A helical phenylalanine stands out on our target, a DUF4160 domain-containing protein from Lachnospiraceae: all three CDR loops of the starting nanobody meet it. Every structure and binding effect described here is computed, and none is measured.

The target, possibly one domain of a longer protein: MPVPQFNCFFGLRIFYWSKEGRPLEPIHFHVAKRPREHSTKVWILEDRSLKVEYISDDIDKKTLSRVLVMMEQYVNEYISEWEDFFGERATYIKDH

The starting binder: QVQLVESGGGLVQPGGSLRLSCAASGSISSIALVGWYRQAPGKQRELVAHISRGGKTDYADSVKGRFTISRDNAKNTVYLQMNSLKPEDTAVYYCNEIDAPRGFFGGQELEPGDSWGQGTQVTVSS

Predicted complex (target, then binder):
């Protein structure tokens, strides 16, 4: 499914950091108006569902929810980009 | 931390070629994104090319088709092959880890790390 090219959705960007931890963390993305340390963090689970780790104080929860619904449509494309960029298979957090 | 050291610069005539090396003190595979930058006298440092751990590359428009960035994990090195060199390519060349947000729906920004090596001088003149 083609990934649309727009810089933001309701003023929020979806991104990952090129400098991830060592070893590489389980697959996730951040959401922010302007990327910075401690931006909202969302895990992608192995079943392709999304789990919010934390929400930064500057993010409207209603708007975040709309962004997450959109992101669910592109999870497989995001996983592919992550793996292509980092050169290894994604790992996932365990959800009990 | 992993240190990156540049080498391979020199004096070359227009139209010539050079291959620059960016050698890591630790494992280059621990660095997700490496960029080559250059700085000519009196000018700001500019990104020339970058390569991800997975092999994804990108280039500045001014060098597309002439420069090739590559990564050799076995030799623990990132290379910049520079062909068809022009006087405008004269600069000190630096490699560095890129620590930047990468937008999924576009909006990429690229910022270098805070630590720079001494670089390697490339001079293109007849």
């Amino acid at each position: 499914m083609p990934v649309p090219q727009f810089n933001c959705f309701f003023g929020l960007r979806i991104f990952y950091w090129s400098k991830e931890g060592r070893p590489l963390e389980p697959i996730h993305f951040h959401v922010a108006k302007r990327p910075r340390e401690h931006s909202t963090k969302v895990w992608i689970l192995e079943d392709r569902s999304l789990k919010v780790e934390y929400i930064s104080d500057d993010i409207d929860k209603k708007t975040l929810s709309r962004v997450l619904v959109m992101m669910e449509q592109y999870v497989n494309e995001y996983i592919s980009e992550w793996e292509d960029f980092f050169g290894e298979r994604a790992t996932y957090i365990k959800d009990h | 931390q992993v240190q990156l050291v540049e080498s391979g610069g020199g004096l070359v005539q227009p139209g010539g070629s050079l291959r620059l090396s960016c050698a890591a003190s630790g494992s280059i595979s621990s660095i997700a994104l490496v960029g080559w930058y250059r700085q000519a006298p009196g000018k700001q440092r500019e990104l020339v090319a970058h390569i991800s751990r997975g092999g994804k590359t990108d280039y500045a428009d001014s060098v597309k088709g002439r420069f090739t960035i590559s990564r050799d994990n076995a030799k623990n090195t990132v290379y910049l092959q520079m062909n068809s060199l022009k006087p405008e390519d004269t600069a000190v060349y630096y490699c560095n880890e890129i620590d930047a947000p990468r937008g999924f729906f576009g909006g990429q920004e690229l910022e270098p790390g805070d630590s720079w090596g001494q670089g390697t001088q490339v001079t293109v003149s007849s």

Numbering is sequential along each chain, with no antibody scheme. That phenylalanine is target F85. The binder's CDR3 also follows a target strand, R13 to W17, and reaches the helical residues M70 to E81. Each variant is built on, and compared with, the best design so far, the incumbent.

## Variant 1: S52Q

Binder S52, in CDR2, packs against target F85 and hydrogen-bonds to its backbone. The S52Q substitution is predicted to reduce affinity sharply. Glutamine keeps the packing but loses the bond, probably because its polar end extends too far.

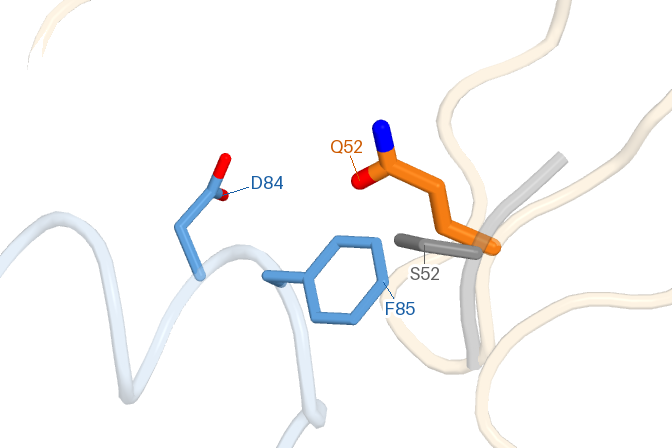
S52Q beside target D84 and F85, with the old side chain gray, the new one orange and target residues blue, as in all close-ups. These views use one predicted model apiece and draw its polar contacts as dashes; a bond that most other predictions lack is treated as absent in the text.

## Variant 2: D99Q

D99, in CDR3, rests against target K19. When introduced into this binder, D99Q severely impairs predicted binding. No reliable pose emerges, so contacts cannot tell us why.

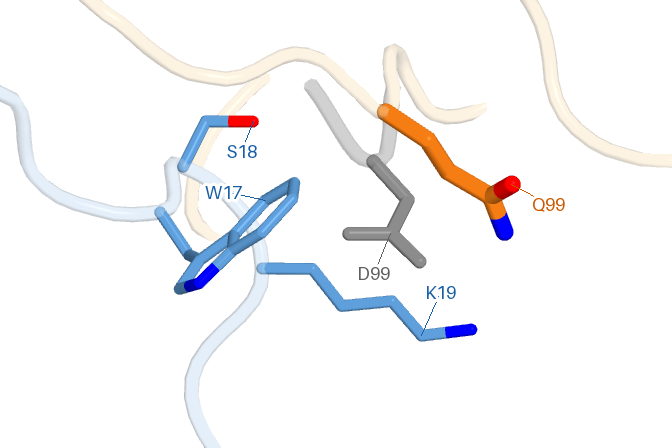
D99Q with target W17, S18 and K19.

## Variant 3: R102I

R102, in CDR3, packs on target Y16, S18 and F85, and hydrogen-bonds to Y16 through both backbone and side chain. The way I read the prediction, R102I is a gain for binding, and it becomes the incumbent. Only the side-chain bond disappears. Isoleucine's compact, nonpolar shape may suit these aromatic neighbors better than a long, charged arm.

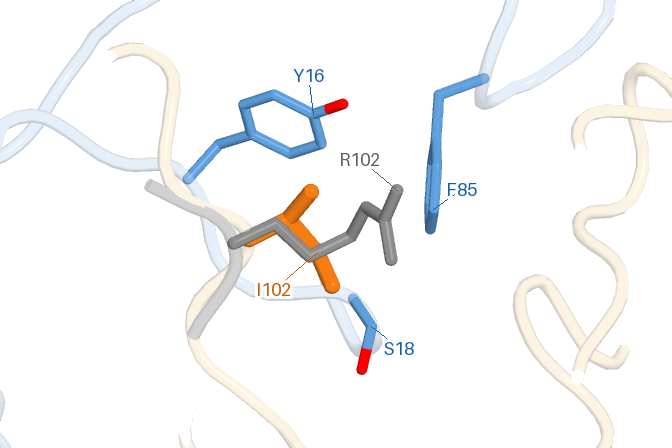
R102I with target Y16, S18 and F85.

## Variant 4: E109R

In the incumbent, CDR3 residue E109 only grazes target R13. The E109R form is predicted to grip the target just as tightly, and is not retained. Arginine finds no lasting partner, suggesting that charge matters little at this peripheral position.

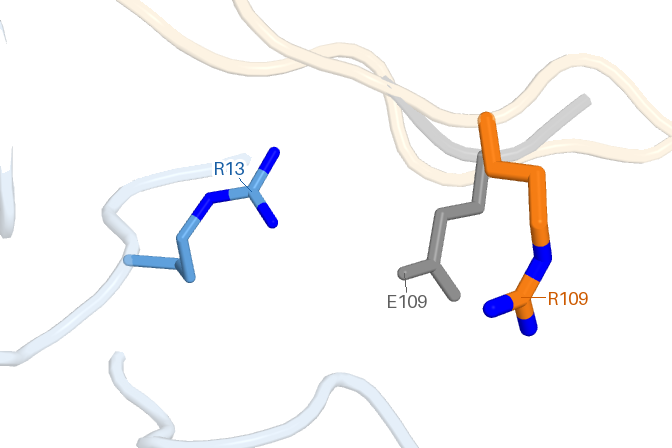
E109R near target R13.

## Variant 5: L33M

L33, in CDR1, lies against target S18 and F85. Binding is modelled for L33M, which neither helps nor hurts, so leucine stays. Methionine, similarly hydrophobic, covers the same residues, although binder A32 and R53 lose some contact with target F86.

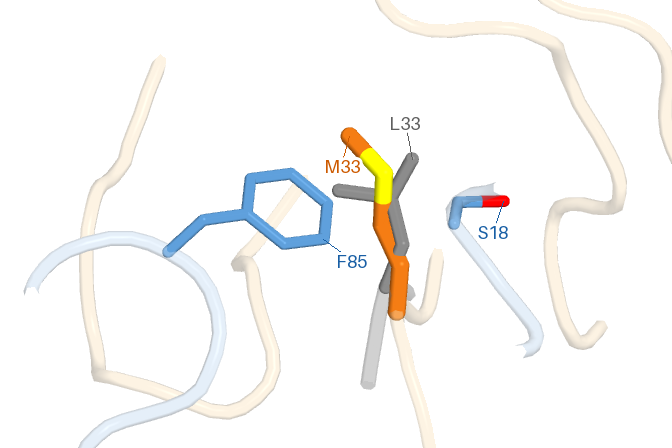
L33M with target S18 and F85.

## Variant 6: G54I + D99W + P101L

G54, in CDR2, forms a backbone hydrogen bond with target F85. In CDR3, D99 touches target K19, and P101 lies on F15, W17 and P35. In simulations, this variant is predicted to bind less favorably than the incumbent. W99 and L101 keep their partners, but I54 loses its bond and binder S52 lets go of F85. A disturbed CDR2 is a plausible cause, though the substitutions cannot be separated.

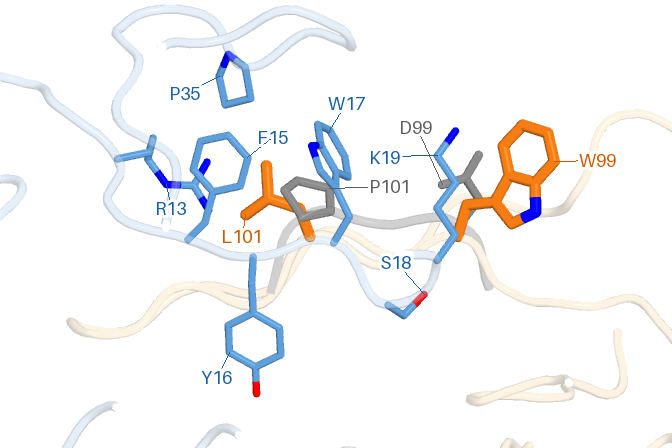
P101L and D99W with target F15, W17, K19 and P35.

## Variant 7: D99E

This substitution lengthens D99, the binder's contact with target K19, while preserving its charge. D99E is predicted to reduce affinity. Yet glutamate keeps the packing and adds a salt bridge to K19. The contacts do not explain the loss, and a new ion pair evidently guarantees nothing.

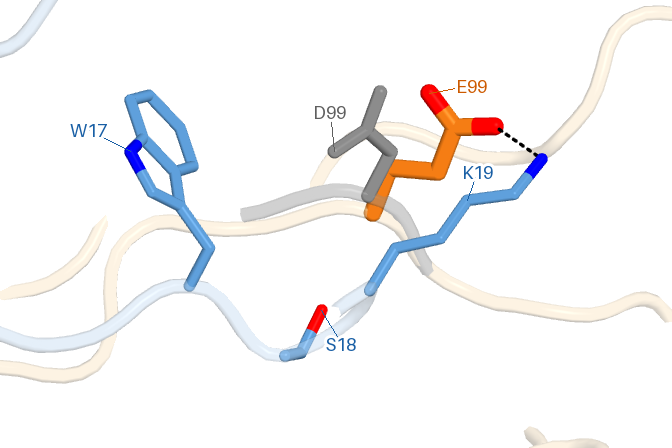
D99E with target W17, S18 and K19.

## Variant 8: A100L + F104V + G106Y

All three lie in CDR3. A100 bonds through its backbone to target S18, and G106 brushes N7. F104 pairs with the backbone of target I14 and packs on I14, M71, Y74, E77, Y78 and E81. Introduced together, the substitutions greatly impair predicted binding. L100 keeps its bonds and Y106 finds no steady partner, while V104 moves to R13, F15 and P35. Leaving the helical pocket may contribute, but no substitution is isolated.

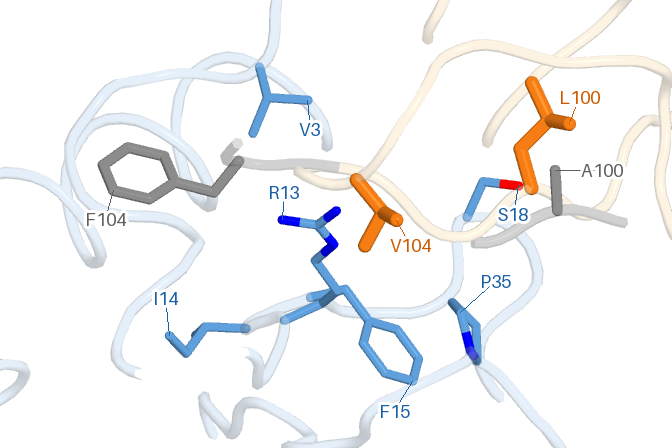
F104V and A100L with target R13, I14, F15, S18 and P35, the old binder overlaid on the new pose.

## Variant 9: D99S

Here D99, against target K19, becomes smaller and uncharged. As I read the prediction, D99S is a loss for binding. Serine still touches K19, while binder F105 slips off target I14. With glutamine and glutamate also disfavored, aspartate's size and shape may matter, perhaps for the loop's conformation.

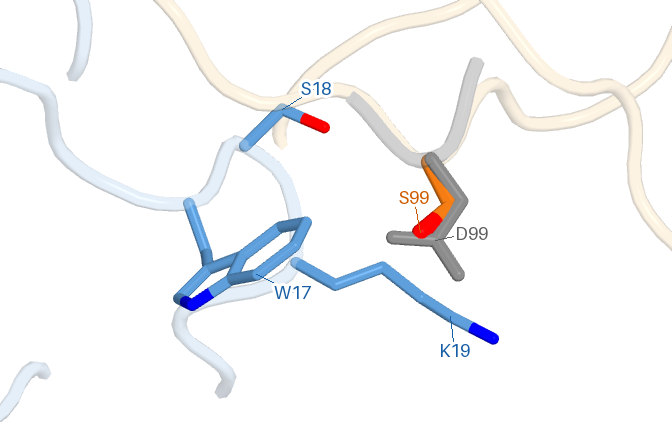
D99S with target W17, S18 and K19.

## Variant 10: I31Y + F104I + G107A

I31, in CDR1, skims target R22, and G107, in CDR3, skims R13. F104 occupies the pocket between target I14 and the helix bearing Y74. This form is predicted to grip just as tightly, and the incumbent stays. Y31 remains marginal and A107 has no steady contact. I104 loses the I14 bond and packs on F6 and E81 instead, so leaving the pocket is not always costly.

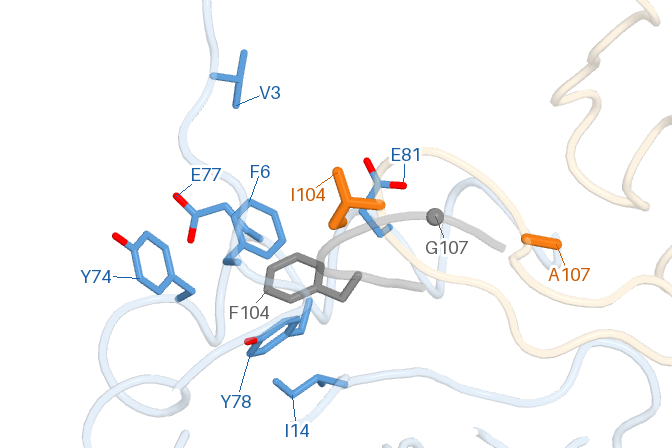
F104I and G107A with target F6, I14, Y74, Y78 and E81.

## Variant 11: G54F

G54 bonds backbone to backbone with target F85. Binding is modelled for G54F, which hurts it badly. No dependable pose results. Since isoleucine here also came with a loss, this part of CDR2 may need glycine's small size or backbone freedom.

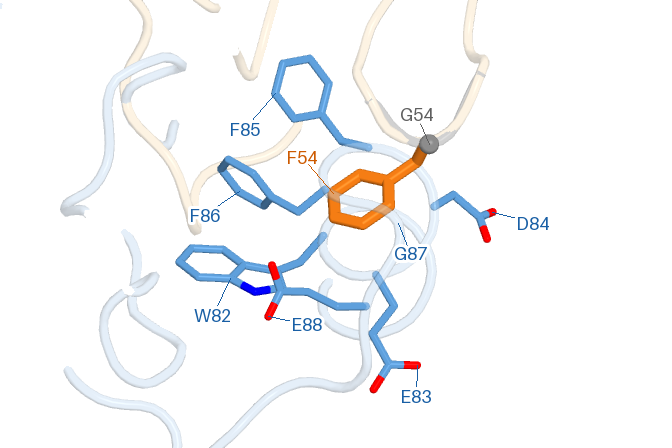
G54F near target D84, F85, F86 and G87, the variant overlaid on the earlier design's pose.

## Variant 12: I102M

I102 pairs with the backbone of target Y16 and packs on Y16, S18 and F85. Simulations predict that I102M binds as favorably as the incumbent, which stays. Flexible, nonpolar methionine reproduces those contacts. Elsewhere, binder K56 gains a salt bridge to target E81 while F104 loses I14 and M71, changes that may offset each other.

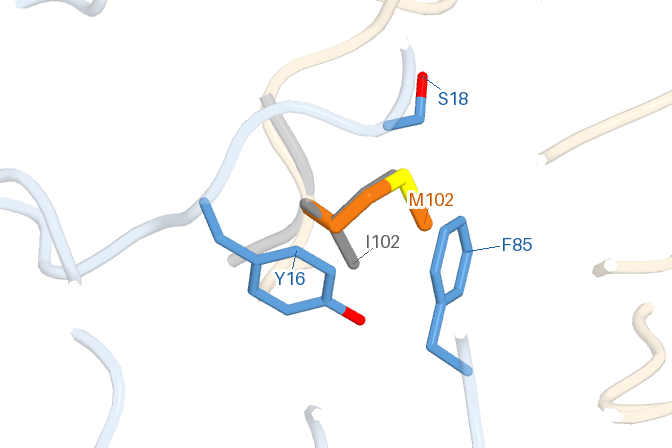
I102M with target Y16, S18 and F85.

## Variant 13: A32L + E97G + F105Y

A32, in CDR1, touches target F86. In CDR3, E97 forms salt bridges with K19 and R22, and F105 nestles among V3, P4, F6, I14, M71 and Y74. The combination is predicted to reduce affinity drastically. The model finds no trustworthy pose. Crowding at 32, lost charge at 97 and a hydroxyl in nonpolar surroundings at 105 are all possible causes.

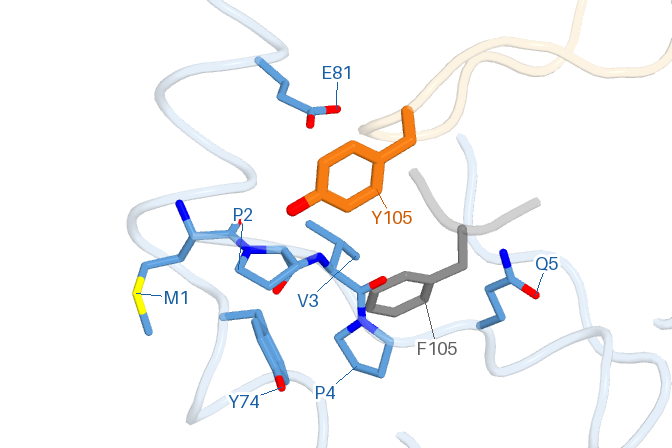
F105Y with target V3, P4 and Y74, the variant overlaid on the earlier design's pose.

## Variant 14: K56H + G103L + G107Y

K56, in CDR2, leans on target D84. In CDR3, G103 lightly touches I14 and F15, and G107 grazes R13. When introduced, these substitutions have essentially no effect on predicted binding and are not kept. H56 and Y107 lack steady partners, while L103 packs on R13 and F15 and bonds through its backbone to N7. Those gains may be cancelled as binder F104 loses its I14 bond and its packing on M71 and Y74.

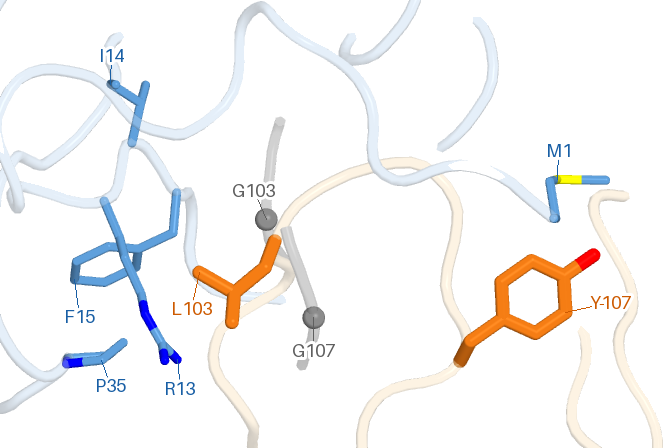
G103L and G107Y with target R13, I14, F15 and P35.

## Variant 15: S30E

S30, in CDR1, hydrogen-bonds through its backbone to target R22. The way I see the prediction, S30E is a non-event for binding, so serine stays. Glutamate adds packing on R22 but no salt bridge. The bond persists, presumably because it needs no particular side chain.

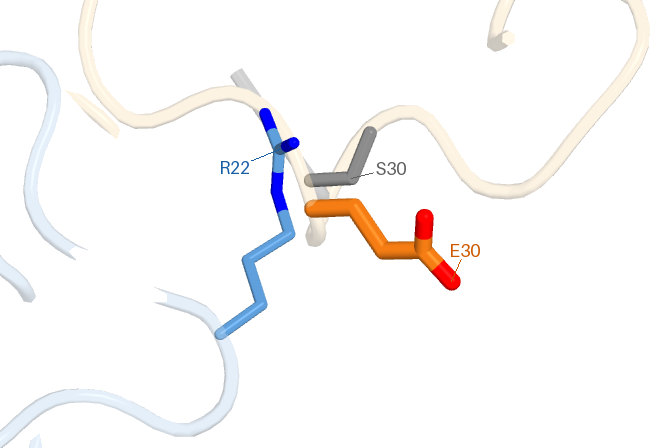
S30E beside target R22.

## Variant 16: K56S + D99N + P101E

K56 contacts target D84, D99 contacts K19, and P101 lies across F15, W17 and P35. This form is predicted to grip the target more tightly and becomes the incumbent, carrying R102I forward. S56 only brushes D84 and F85, while N99, shaped much like aspartate, stays on K19. E101 keeps proline's packing partners and adds a salt bridge to R13. That pairing is an attractive explanation, but credit belongs to the set.

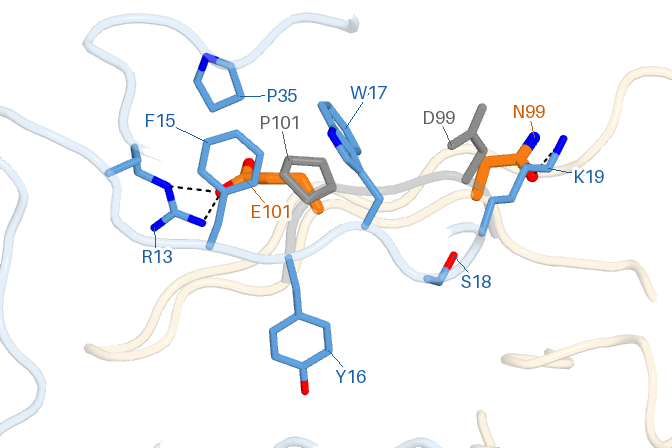
P101E and D99N with target R13, F15, W17, K19 and P35.

## Variant 17: F104H + F105L + G106L

Binder F104 and F105 both pack on target I14, M71 and Y74, and G106 now bonds through its backbone to R13. Binding is modelled for the triple substitution, which hurts it severely. The pose shifts: H104 merely grazes E81, L105 and L106 lie by N7, and the backbone bonds to I14 and R13 vanish. Removing both phenylalanines probably unseats this stretch of CDR3, though L106 may contribute.

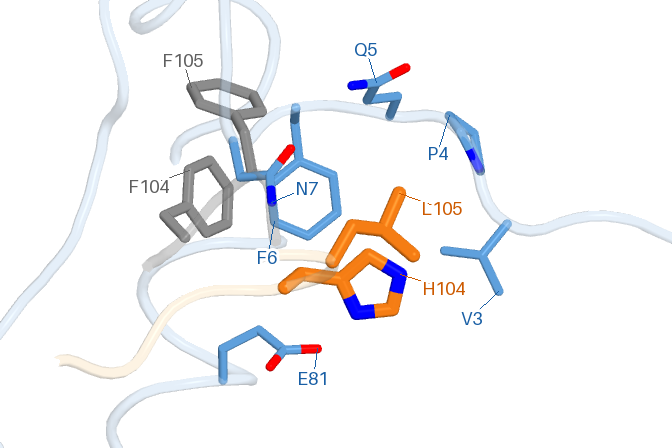
F105L and F104H with target F6, N7 and E81, the old binder overlaid on the new pose.

## Variant 18: Q108S

Q108, in CDR3, makes only glancing contact with target R13. From simulations of the complex, Q108S is expected to bind as favorably as the incumbent, and it is not adopted. Serine is equally peripheral, which probably explains the indifference. Binder E97 gains a salt bridge to K19, while G106 loses its R13 bond.

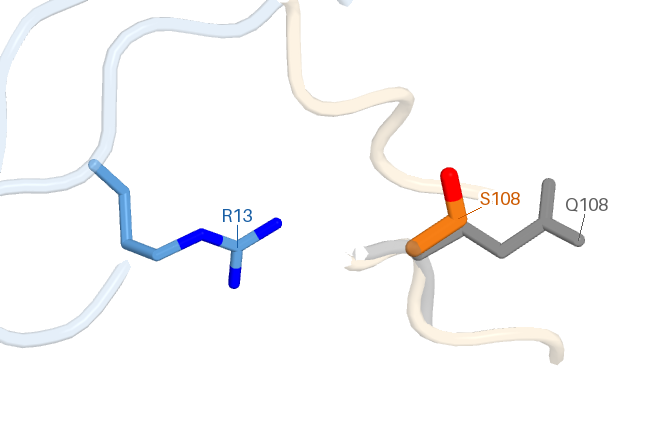
Q108S near target R13.

## Variant 19: I102L

I102 holds the backbone of target Y16 and packs on Y16 and F85. The I102L substitution is predicted to reduce affinity steeply. No credible pose is found, so the cause is uncertain. Isoleucine and unbranched methionine both fit the previous incumbent; leucine's branch, farther from the backbone than isoleucine's, may fit poorly here.

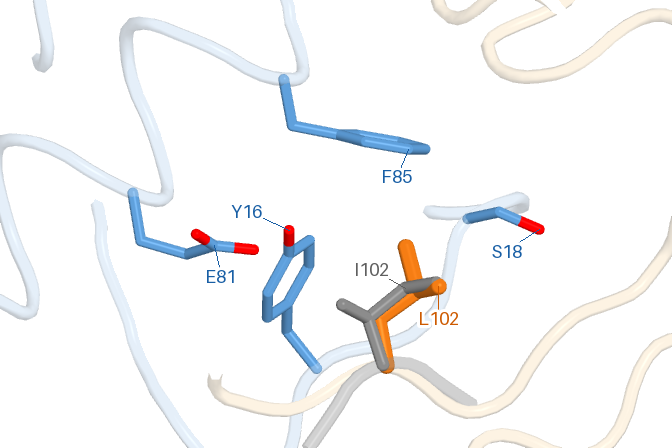
I102L with target Y16, S18, E81 and F85.

## The resulting design

The best design overall is variant 16, carrying K56S + D99N + P101E + R102I. It is predicted to bind far better than the start, with a confidently modelled interface.

Its sequence: QVQLVESGGGLVQPGGSLRLSCAASGSISSIALVGWYRQAPGKQRELVAHISRGGSTDYADSVKGRFTISRDNAKNTVYLQMNSLKPEDTAVYYCNEINAEIGFFGGQELEPGDSWGQGTQVTVSS

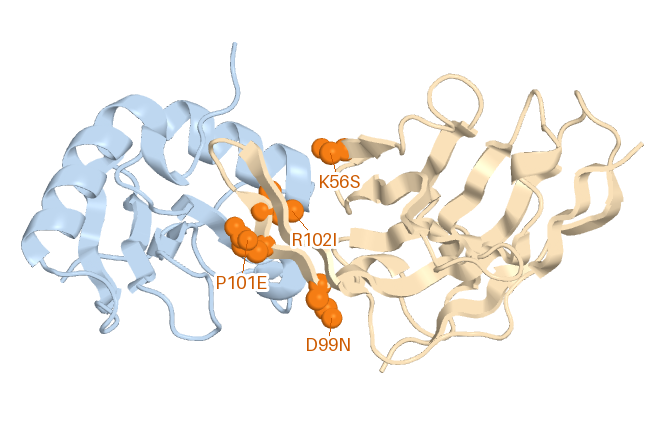
The whole final complex, with the target pale blue, the binder pale orange and side chains that differ from the start as orange spheres.

## What this target wants

Around target F85 and F86, the predictions favor small binder residues, S52 and G54, that bond to the target backbone. A32 and L33 supply nonpolar packing, with methionine tolerated at 33, and R53 pairs with target E88.

Along target R13 to K19, they favor a CDR3 held by backbone hydrogen bonds, with isoleucine or methionine at 102 against Y16 and F85. Glutamate at 101, facing R13, and asparagine at 99 are favored in combination with S56. Binder F104 and F105 fill the pocket around target I14, M71 and Y74, although one combination tolerates isoleucine at 104.

The predictions argue against glutamine at 52, bulk at 54, glutamine, glutamate or serine at 99, leucine at 102, and the combination that replaces both phenylalanines. The substitutions tried at peripheral positions 30, 108 and 109 offer no predicted gain.